Designing a minibinder against a toxin-antitoxin translational repressor

The target is the cytotoxic translational repressor of a toxin-antitoxin stability system from a Chloroflexota bacterium.

Target sequence: MKTPAWSEVEAFCRIDGWVEVDEGRSVDHRYYRLVLDDGAVLETRVSHSGKKTMSPGRWKAILRDQLRVSDSDFWACLRNKKPVERPSTPPDESETEQVPAWAAVVLSTRLKMSPAQIAALGRDQAIQLAREAWSKPPG

Starting binder sequence: SEYERMAEGIIADIRAAARYASPETVREMILEALRILREKGAEQGMMAAYRRYAKELYPMLDRAEELMQ

In silico complex, binder last:
């Protein structure tokens, strides 16, 4: 899988209509935010080391969780200099109703739930419980 | 403060998980932590504290992402 340089990710953000934000800004990164029509807020950051690339696994995760576009739509955006049309097909890596691994760790740690108890939850239910647990001080 | 105890607990959970969970899982935990801390920081007027914790979390996020294949 071809992976972009950080300068290409930044170019994508500018073409696709993301807005540079200063919240959480560091000397090593620029931060971008996109608000979707349904109110969802996407955020990503790009390294100031624009010529550096990233591993395929890191790139797949950024596409899935941060940019929410397919690899092909990303490169098409750069080639065509046109924003991605959403809800065009986002990356399809999690069509399942599986409990996210991060939520499973939180539920096991904070609520002492067994794997069987976690597996019995719906995805959205597990996420909500994990967020609630993490929204309070421990113990 | 309540916000600071929440944030410190979240970070402790992430550091503990980093000893056994995959880099991908640790990355997901950090992204969700940043979301929760930002939202609660805005609600409770704790954005200065949020920025301090974000400065701690972003290097951890970079580390986790660099370990991914």
């Amino acid at each position: 899988m071809k992976t972009p340089a950080w300068s290409e990710v930044e170019a994508f953000c500018r073409i696709d209509g993301w807005v540079e934000v200063d919240e959480g800004r560091s000397v090593d990164h620029r931060y971008y935010r996109l608000v979707l029509d349904d109110g969802a807020v996407l955020e990503t950051r790009v390294s100031h080391s624009g010529k550096k690339t990233m591993s395929p696994g890191r790139w797949k995760a950024i596409l899935r969780d941060q940019l929410r576009v397919s690899d092909s739509d990303f490169w098409a955006c750069l080639r065509n200099k046109k924003p991605v049309e959403r809800p065009s097909t986002p990356p399809d890596e999690s069509e399942t109703e599986q409990v996210p691994a991060w939520a499973a760790v939180v539920l096991s740690t904070r609520l002492k739930m067994s794997p069987a108890q976690i597996a019995a939850l719906g995805r959205d239910q597990a996420i909500q419980l994990a967020r609630e647990a993490w929204s309070k001080p421990p113990g | 403060s309540e916000y600071e105890r929440m944030a410190e607990g979240i970070i402790a959970d992430i550091r503990a998980a980093a000893r056994y969970a995959s880099p991908e899982t640790v990355r997901e935990m950090i992204l969700e932590a940043l979301r929760i801390l930002r939202e609660k920081g805005a609600e409770q007027g704790m954005m200065a504290a949020y920025r301090r914790y974000a400065k701690e979390l972003y290097p951890m996020l970079d580390r986790a992402e660099e370990l991914m294949q």

All structures and binding outcomes here are computed, and only experiments could confirm them.

1. The first variant combines E28I and L61D. Binder E28, in helix 2, rests on target W102 near the like-charged target D65, while binder L61, in helix 3, lies against target R45. With both installed, the design is predicted to be an inferior binder. I28 keeps W102, but D61 finds no steady partner. The binder shifts, gaining hydrogen bonds to target D37 while its R27 leaves target A61. Either mutation could be responsible, and neither is kept.

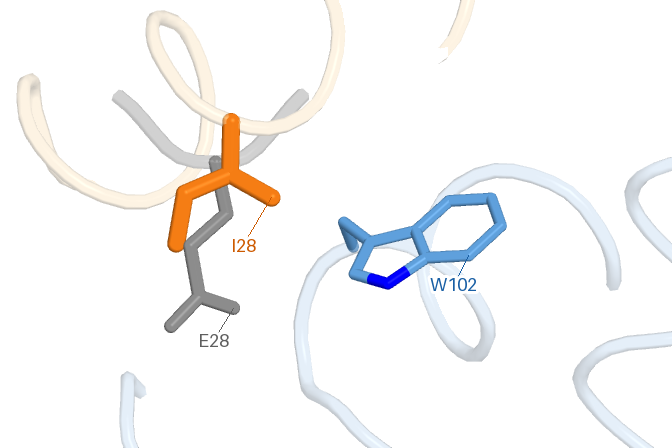
E28I beside target W102, with the old binder laid onto the new pose; the old side chain is gray, the new one orange and target residues blue. These views use one predicted model apiece and draw its polar contacts as dashes; the text follows the consensus of the predictions, so the two can differ.

2. E2R reverses a charge at the start of helix 1, where the glutamate touches target P137. The binding outlook is likely neutral. Arginine touches the same proline, which offers no charge to pair with, so the starting design remains the running best.

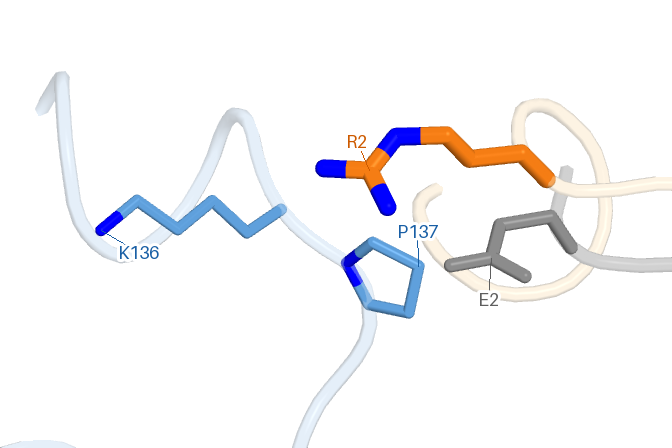
E2R with target K136 and P137.

3. Next come E2Y and D13L, both in helix 1. Binder E2 touches target P137, and binder D13 forms a salt bridge with target R110 while hydrogen bonding to and resting on target W134. This variant is expected to track the running best closely. Y2 stays on P137, and L13 trades the polar bonds for packing against target V106, T109 and W134. Hydrophobic contact may be compensating for the lost bonds. The pair is not adopted.

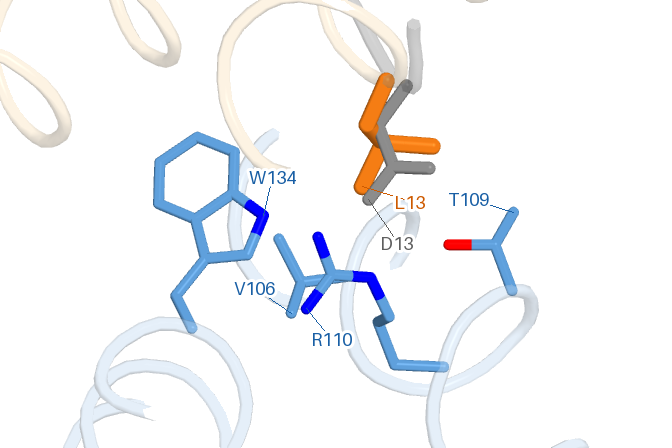
D13L with target V106, T109, R110 and W134.

4. E2D and E32D shorten two glutamates. Binder E2 meets target P137, while E32 in helix 2 lies against target W102, R131 and W134 and forms a salt bridge with R131. The prediction is essentially no change in affinity. D2 keeps its contact, and D32 loses W134 but retains W102 and the salt bridge, which may be why the shortening is tolerated. The running best stands.

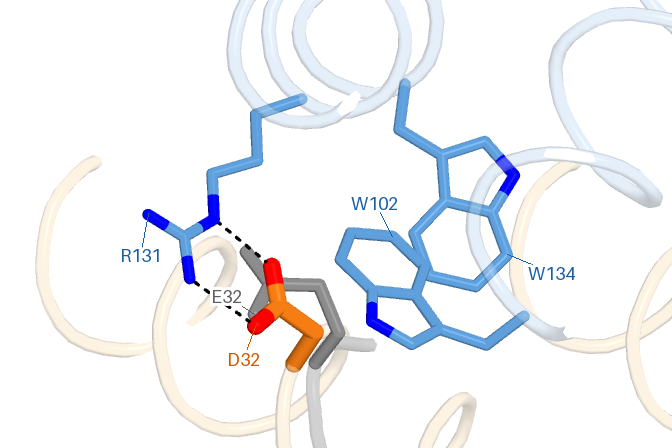
E32D with target W102, R131 and W134.

5. I14D and E32I swap polarity in opposite directions. Binder I14, in helix 1, sits on target W134, and binder E32 touches that same ring and pairs with target R131. For predicted binding, the combination is severely detrimental. No reliable bound arrangement emerges, so new contacts cannot be read. Putting a charge at a hydrophobic contact and deleting a salt bridge are both plausible causes, and this variant cannot separate them. Both are discarded.

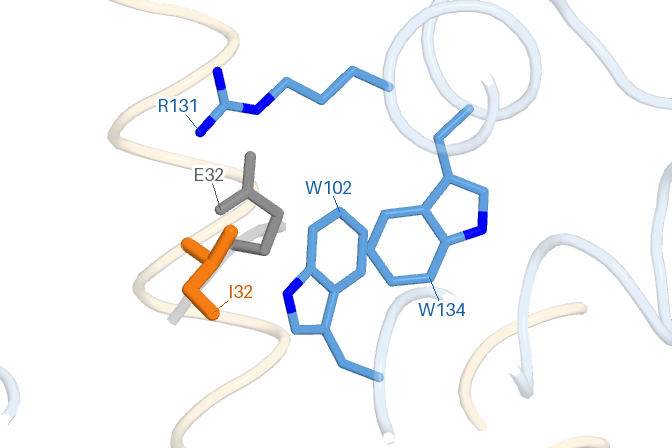
E32I with target W102, R131 and W134, the variant laid onto the earlier design's pose.

6. Q69H changes the binder's last residue, which makes a backbone-to-backbone hydrogen bond with target G57. With histidine installed, the design should be an equivalent binder by prediction. The bond survives, as one would expect when it does not use the side chain. Q69 stays.

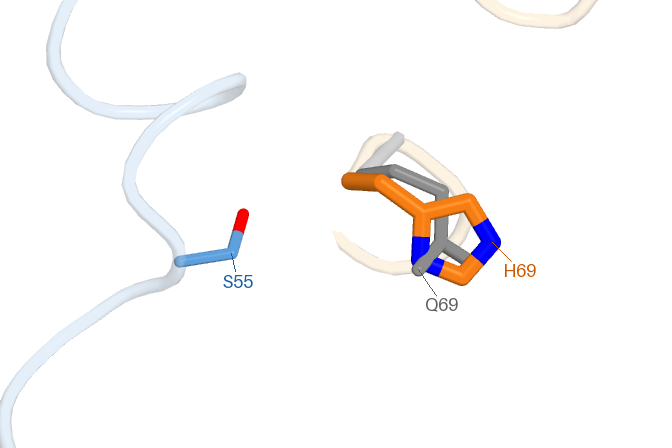
Q69H with target S55.

7. I10Q puts a polar side chain in helix 1, where isoleucine leans on target W134. The binding outlook is likely positive. Glutamine still packs on W134 and adds a hydrogen bond to its backbone, while binder I36 picks up target S135. Adding a bond without giving up the packing may account for the gain in this pose. I10Q is carried forward in the new running best.

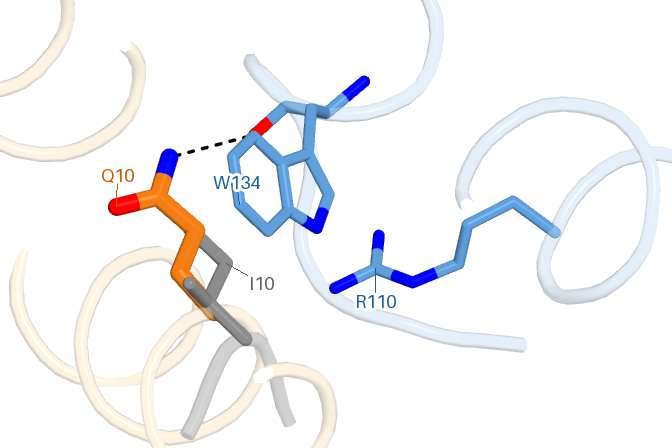
I10Q with target R110 and W134.

8. This variant pairs G9Y with I36M. Binder G9, in helix 1, only grazes target R110 and P138, and binder I36, in helix 2, contacts target R131, W134 and S135. Predicted binding stays close to the running best. M36 keeps all three partners and Y9 reaches target P137 and P138, but binder E2 and R5 lose P137. The variant seems to redistribute contact more than add it, and is set aside.

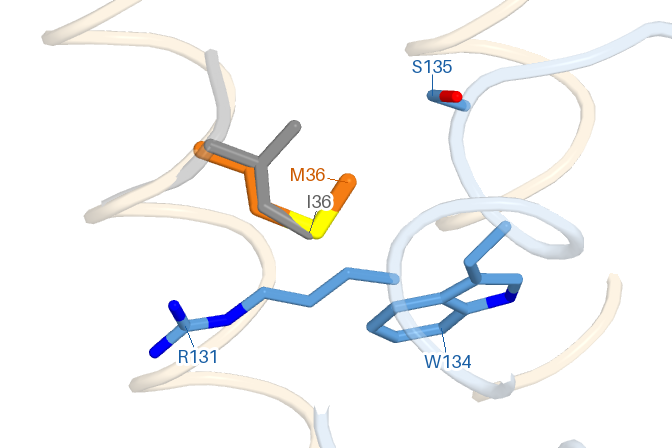
I36M with target R131, W134 and S135.

9. E66L replaces a helix 3 glutamate that only brushes target R58. The predicted outcome is a loss of affinity. Leucine makes equally little contact, so the contacts do not explain the result. Losing a negative charge near an arginine is one possibility. E66 is retained.

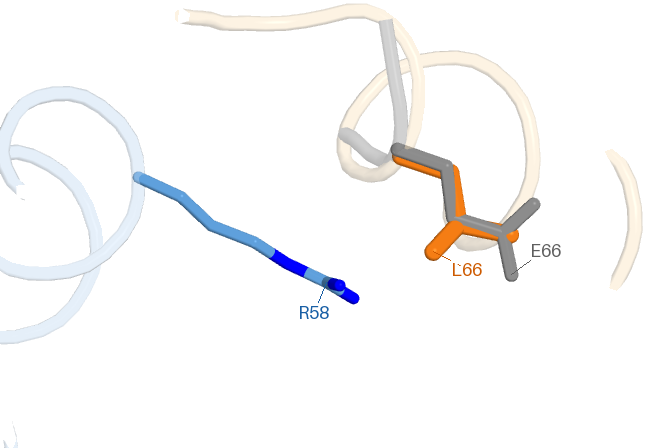
E66L with target R58.

10. M6Y and M47F turn two methionines into aromatics. Binder M6, in helix 1, lies along target S135 and K136, and binder M47, in helix 3, hardly reaches target E23. Together the mutations are predicted to be detrimental. Y6 adds target P137, while F47 has no stable contact. Elsewhere, binder Y50 loses E23, and binder K55 and Y58 meet target R25. The cost cannot be assigned to either ring, and both are dropped.

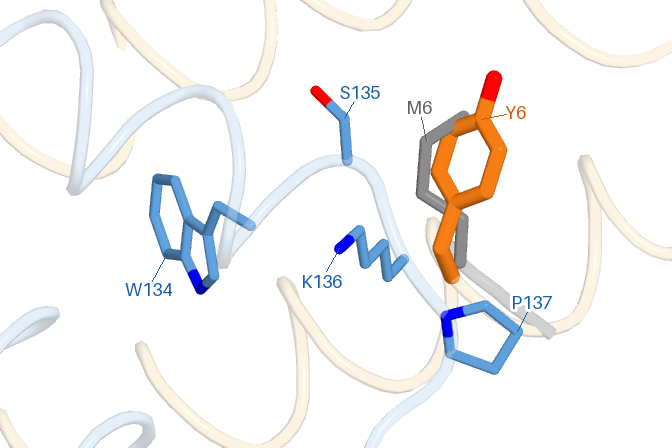
M6Y with target W134, S135, K136 and P137.

11. E2V puts a small, branched hydrophobe where glutamate touches target P137. The resulting binder is predicted to be equivalent. Valine makes the same contact, suggesting that this peripheral position cares little about side-chain chemistry in the current pose. The running best is unchanged.

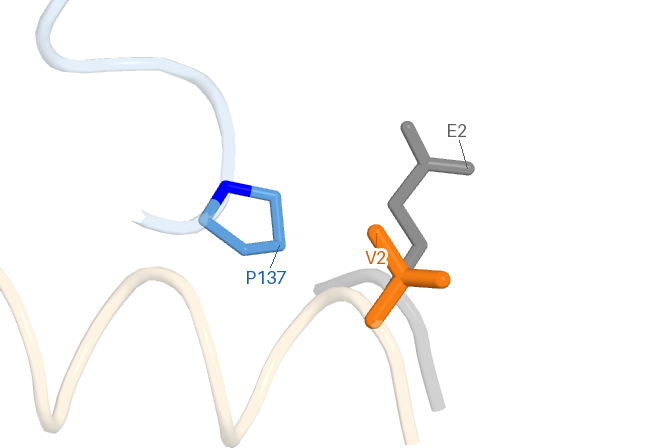
E2V with target P137.

12. G9K adds a long, positive side chain where glycine skims target R110 and P138. The binding outlook is likely neutral. Lysine packs against both but brings its charge close to that of R110, so contact and repulsion may roughly cancel. G9 stays.

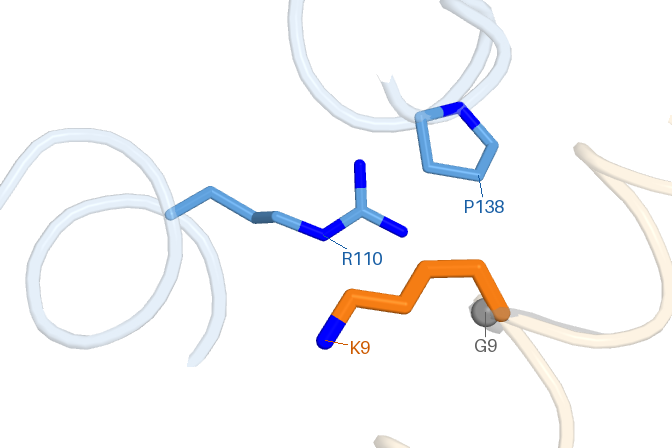
G9K with target R110 and P138.

13. Q10M and Y50F each remove a polar group. Binder Q10 rests on target W134 and hydrogen bonds to its backbone, and binder Y50, in helix 3, touches target E23. With these included, the binder is expected to underperform the running best. M10 keeps the packing without the bond, F50 has no lasting contact, and the pose shifts, taking binder R27 off target A61. Either loss might matter, and neither mutation is kept.

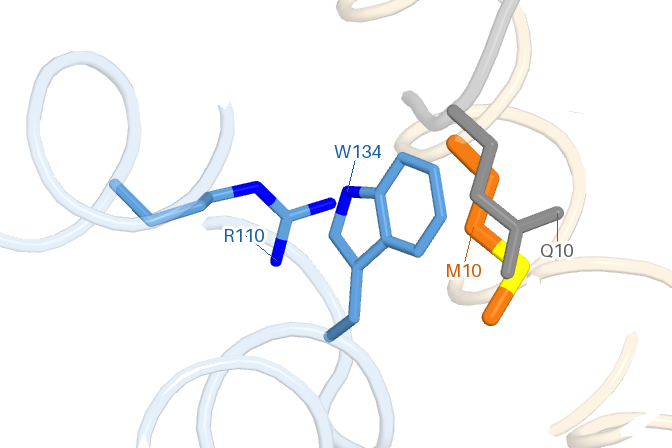
Q10M with target R110 and W134, the old binder laid onto the new pose.

14. M6W places the largest side chain where methionine contacts target S135 and K136. The prediction is weaker binding. Tryptophan keeps both partners, packs on target W134 and hydrogen bonds to its backbone, so the contacts alone would suggest the opposite. A rigid ring may fit here less comfortably than a flexible chain. M6 is retained.

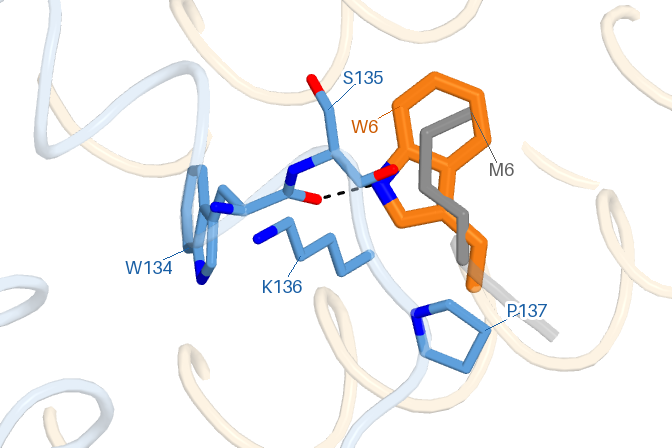
M6W with target W134, S135, K136 and P137.

15. R35Y removes a positive charge in helix 2 that sits close to the like-charged target R131. For modelled binding, the mutation is detrimental. Tyrosine packs on R131, but distant binder M68 loses its backbone hydrogen bond to target S55. Relieving an apparent repulsion is not enough here, perhaps because the binder seats differently overall. R35 stays.

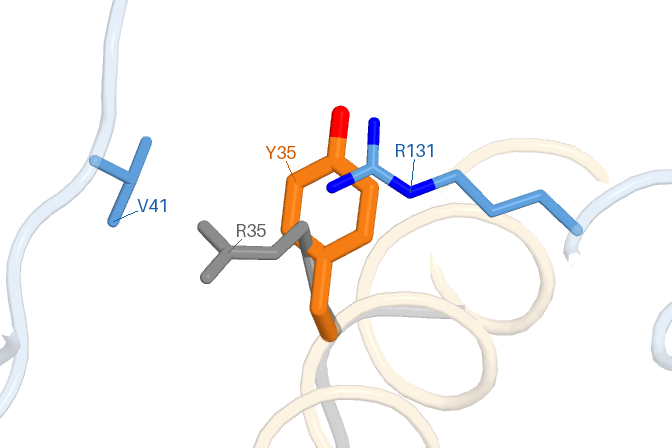
R35Y with target V41 and R131.

16. M6V shortens the side chain that lies along target S135 and K136. With valine installed, the design is predicted to be an inferior binder. V6 keeps both contacts and adds target P137, so again the contacts give no explanation. Valine is a poorer helix former, and its loss alongside those of the aromatic variants suggests that methionine's flexible, unbranched shape suits the site. M6V is dropped.

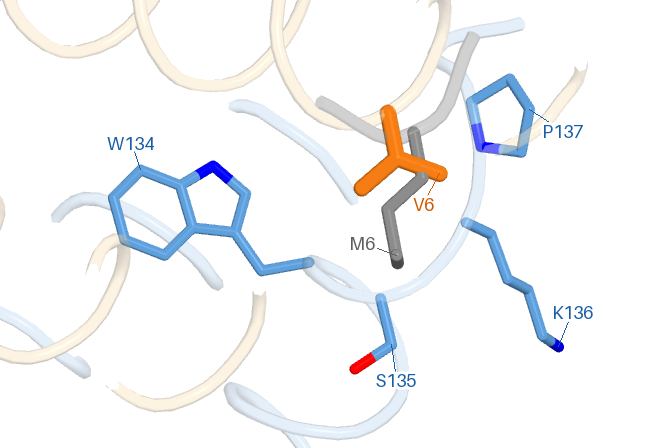
M6V with target W134, S135, K136 and P137.

17. Q10P comes together with Y58F. Binder Q10 packs on target W134 and bonds to its backbone. Binder Y58, in helix 3, touches target G24, Y31 and R45 and hydrogen bonds to target E43. The binding outlook is likely positive. P10 keeps only the packing, and the pose shifts so that F58 lies on target V19, V21 and R33. Binder M6 gains target W134, binder L34 and R35 reach target V35 and D37 respectively, and binder R27 leaves target A61.

The valines plausibly suit a ring without a hydroxyl. Proline usually strains a helix, yet the pair comes out ahead, so the Q10 hydrogen bond is dispensable in this pose. Neither mutation can be credited alone, and both enter the running best.

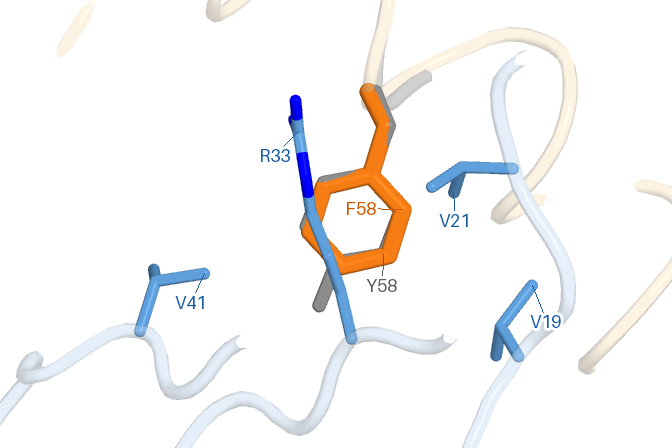
Y58F with target V19, V21, R33 and V41, the old binder laid onto the new pose.

18. E2R is tested on the new running best, where E2 only grazes target P137. With it included, the binder is expected to underperform. R2 also makes little contact, but the pose shifts: binder L34 and R35 lose target V35 and D37, and binder R27 returns to target A61. The local contacts do not explain this, but the mutation, neutral in variant 2, may unsettle the newer arrangement. E2 stays.

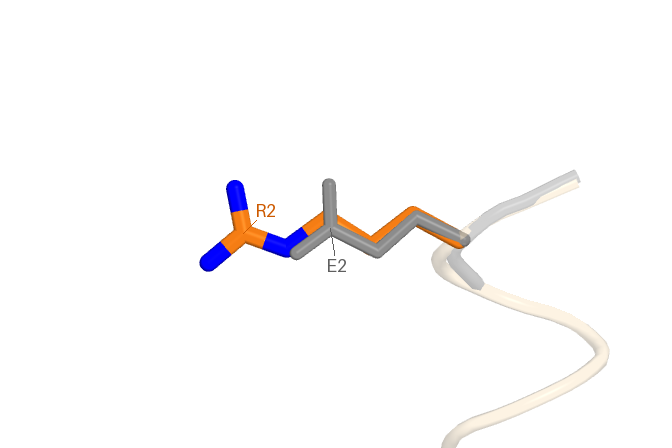
E2R, with the old binder laid onto the new pose and no target residue close enough to draw.

19. I36L and A42E both fall in helix 2. Binder I36 contacts target R131 and W134, while binder A42 has no steady partner. The predicted outcome is a loss of affinity. L36 keeps only W134, and E42 gains nothing. The pose shifts, with binder D13 and I14 losing their packing on target W134 and binder E32 its packing on target R131. A loosened grip around W134 is a plausible cause, though either mutation could trigger it. Neither is kept.

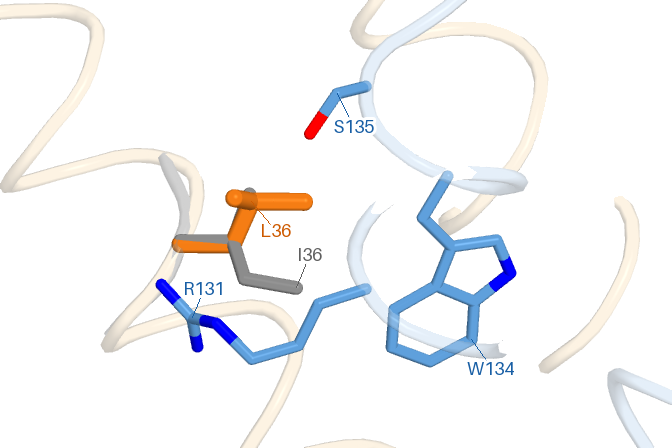
I36L with target R131, W134 and S135, the old binder laid onto the new pose.

The best design overall is variant 17, which differs from the start by I10P and Y58F. It is predicted to bind far better than the starting design, with a confidently modelled interface.

Final binder sequence: SEYERMAEGPIADIRAAARYASPETVREMILEALRILREKGAEQGMMAAYRRYAKELFPMLDRAEELMQ

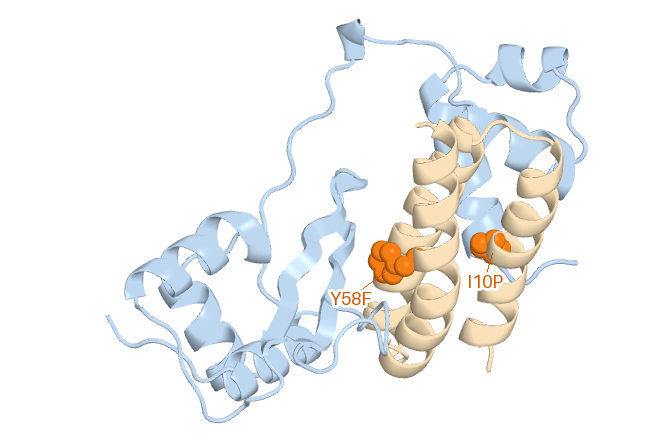
The final complex, with the target pale blue, the binder pale orange and side chains that differ from the start as orange spheres.

The predictions favor a binder that surrounds target W134 with mostly hydrophobic side chains, here M6, P10, I14, M29, A33 and I36, with M29 also covering target W102 and V105. Methionine is preferred at binder position 6. At position 10, glutamine beats isoleucine, while proline is supported only alongside F58.

Acidic groups flank that core: binder D13 pairs with target R110, and binder E32 and E39 with target R131. In the earlier pose, variants carrying aspartate at 32 or leucine at 13 hold level, so there is some latitude.

On helix 3, the favored pose puts binder F58 against target V19, V21 and R33, with binder Y50 and A54 also on V19. Binder R51 hydrogen bonds to the backbone of target R14 and W18, and binder K55 and D62 form salt bridges with target E23 and R33 respectively. These contacts are not tested individually.

The predictions argue most strongly against combining a charge at binder position 14 with a hydrophobe at 32. They also disfavor tryptophan or valine at 6, tyrosine at 35, leucine at 66 and, in the final pose, arginine at 2. Extra contacts alone are a poor guide, and a mutation that is harmless in one pose needs rechecking when the pose changes.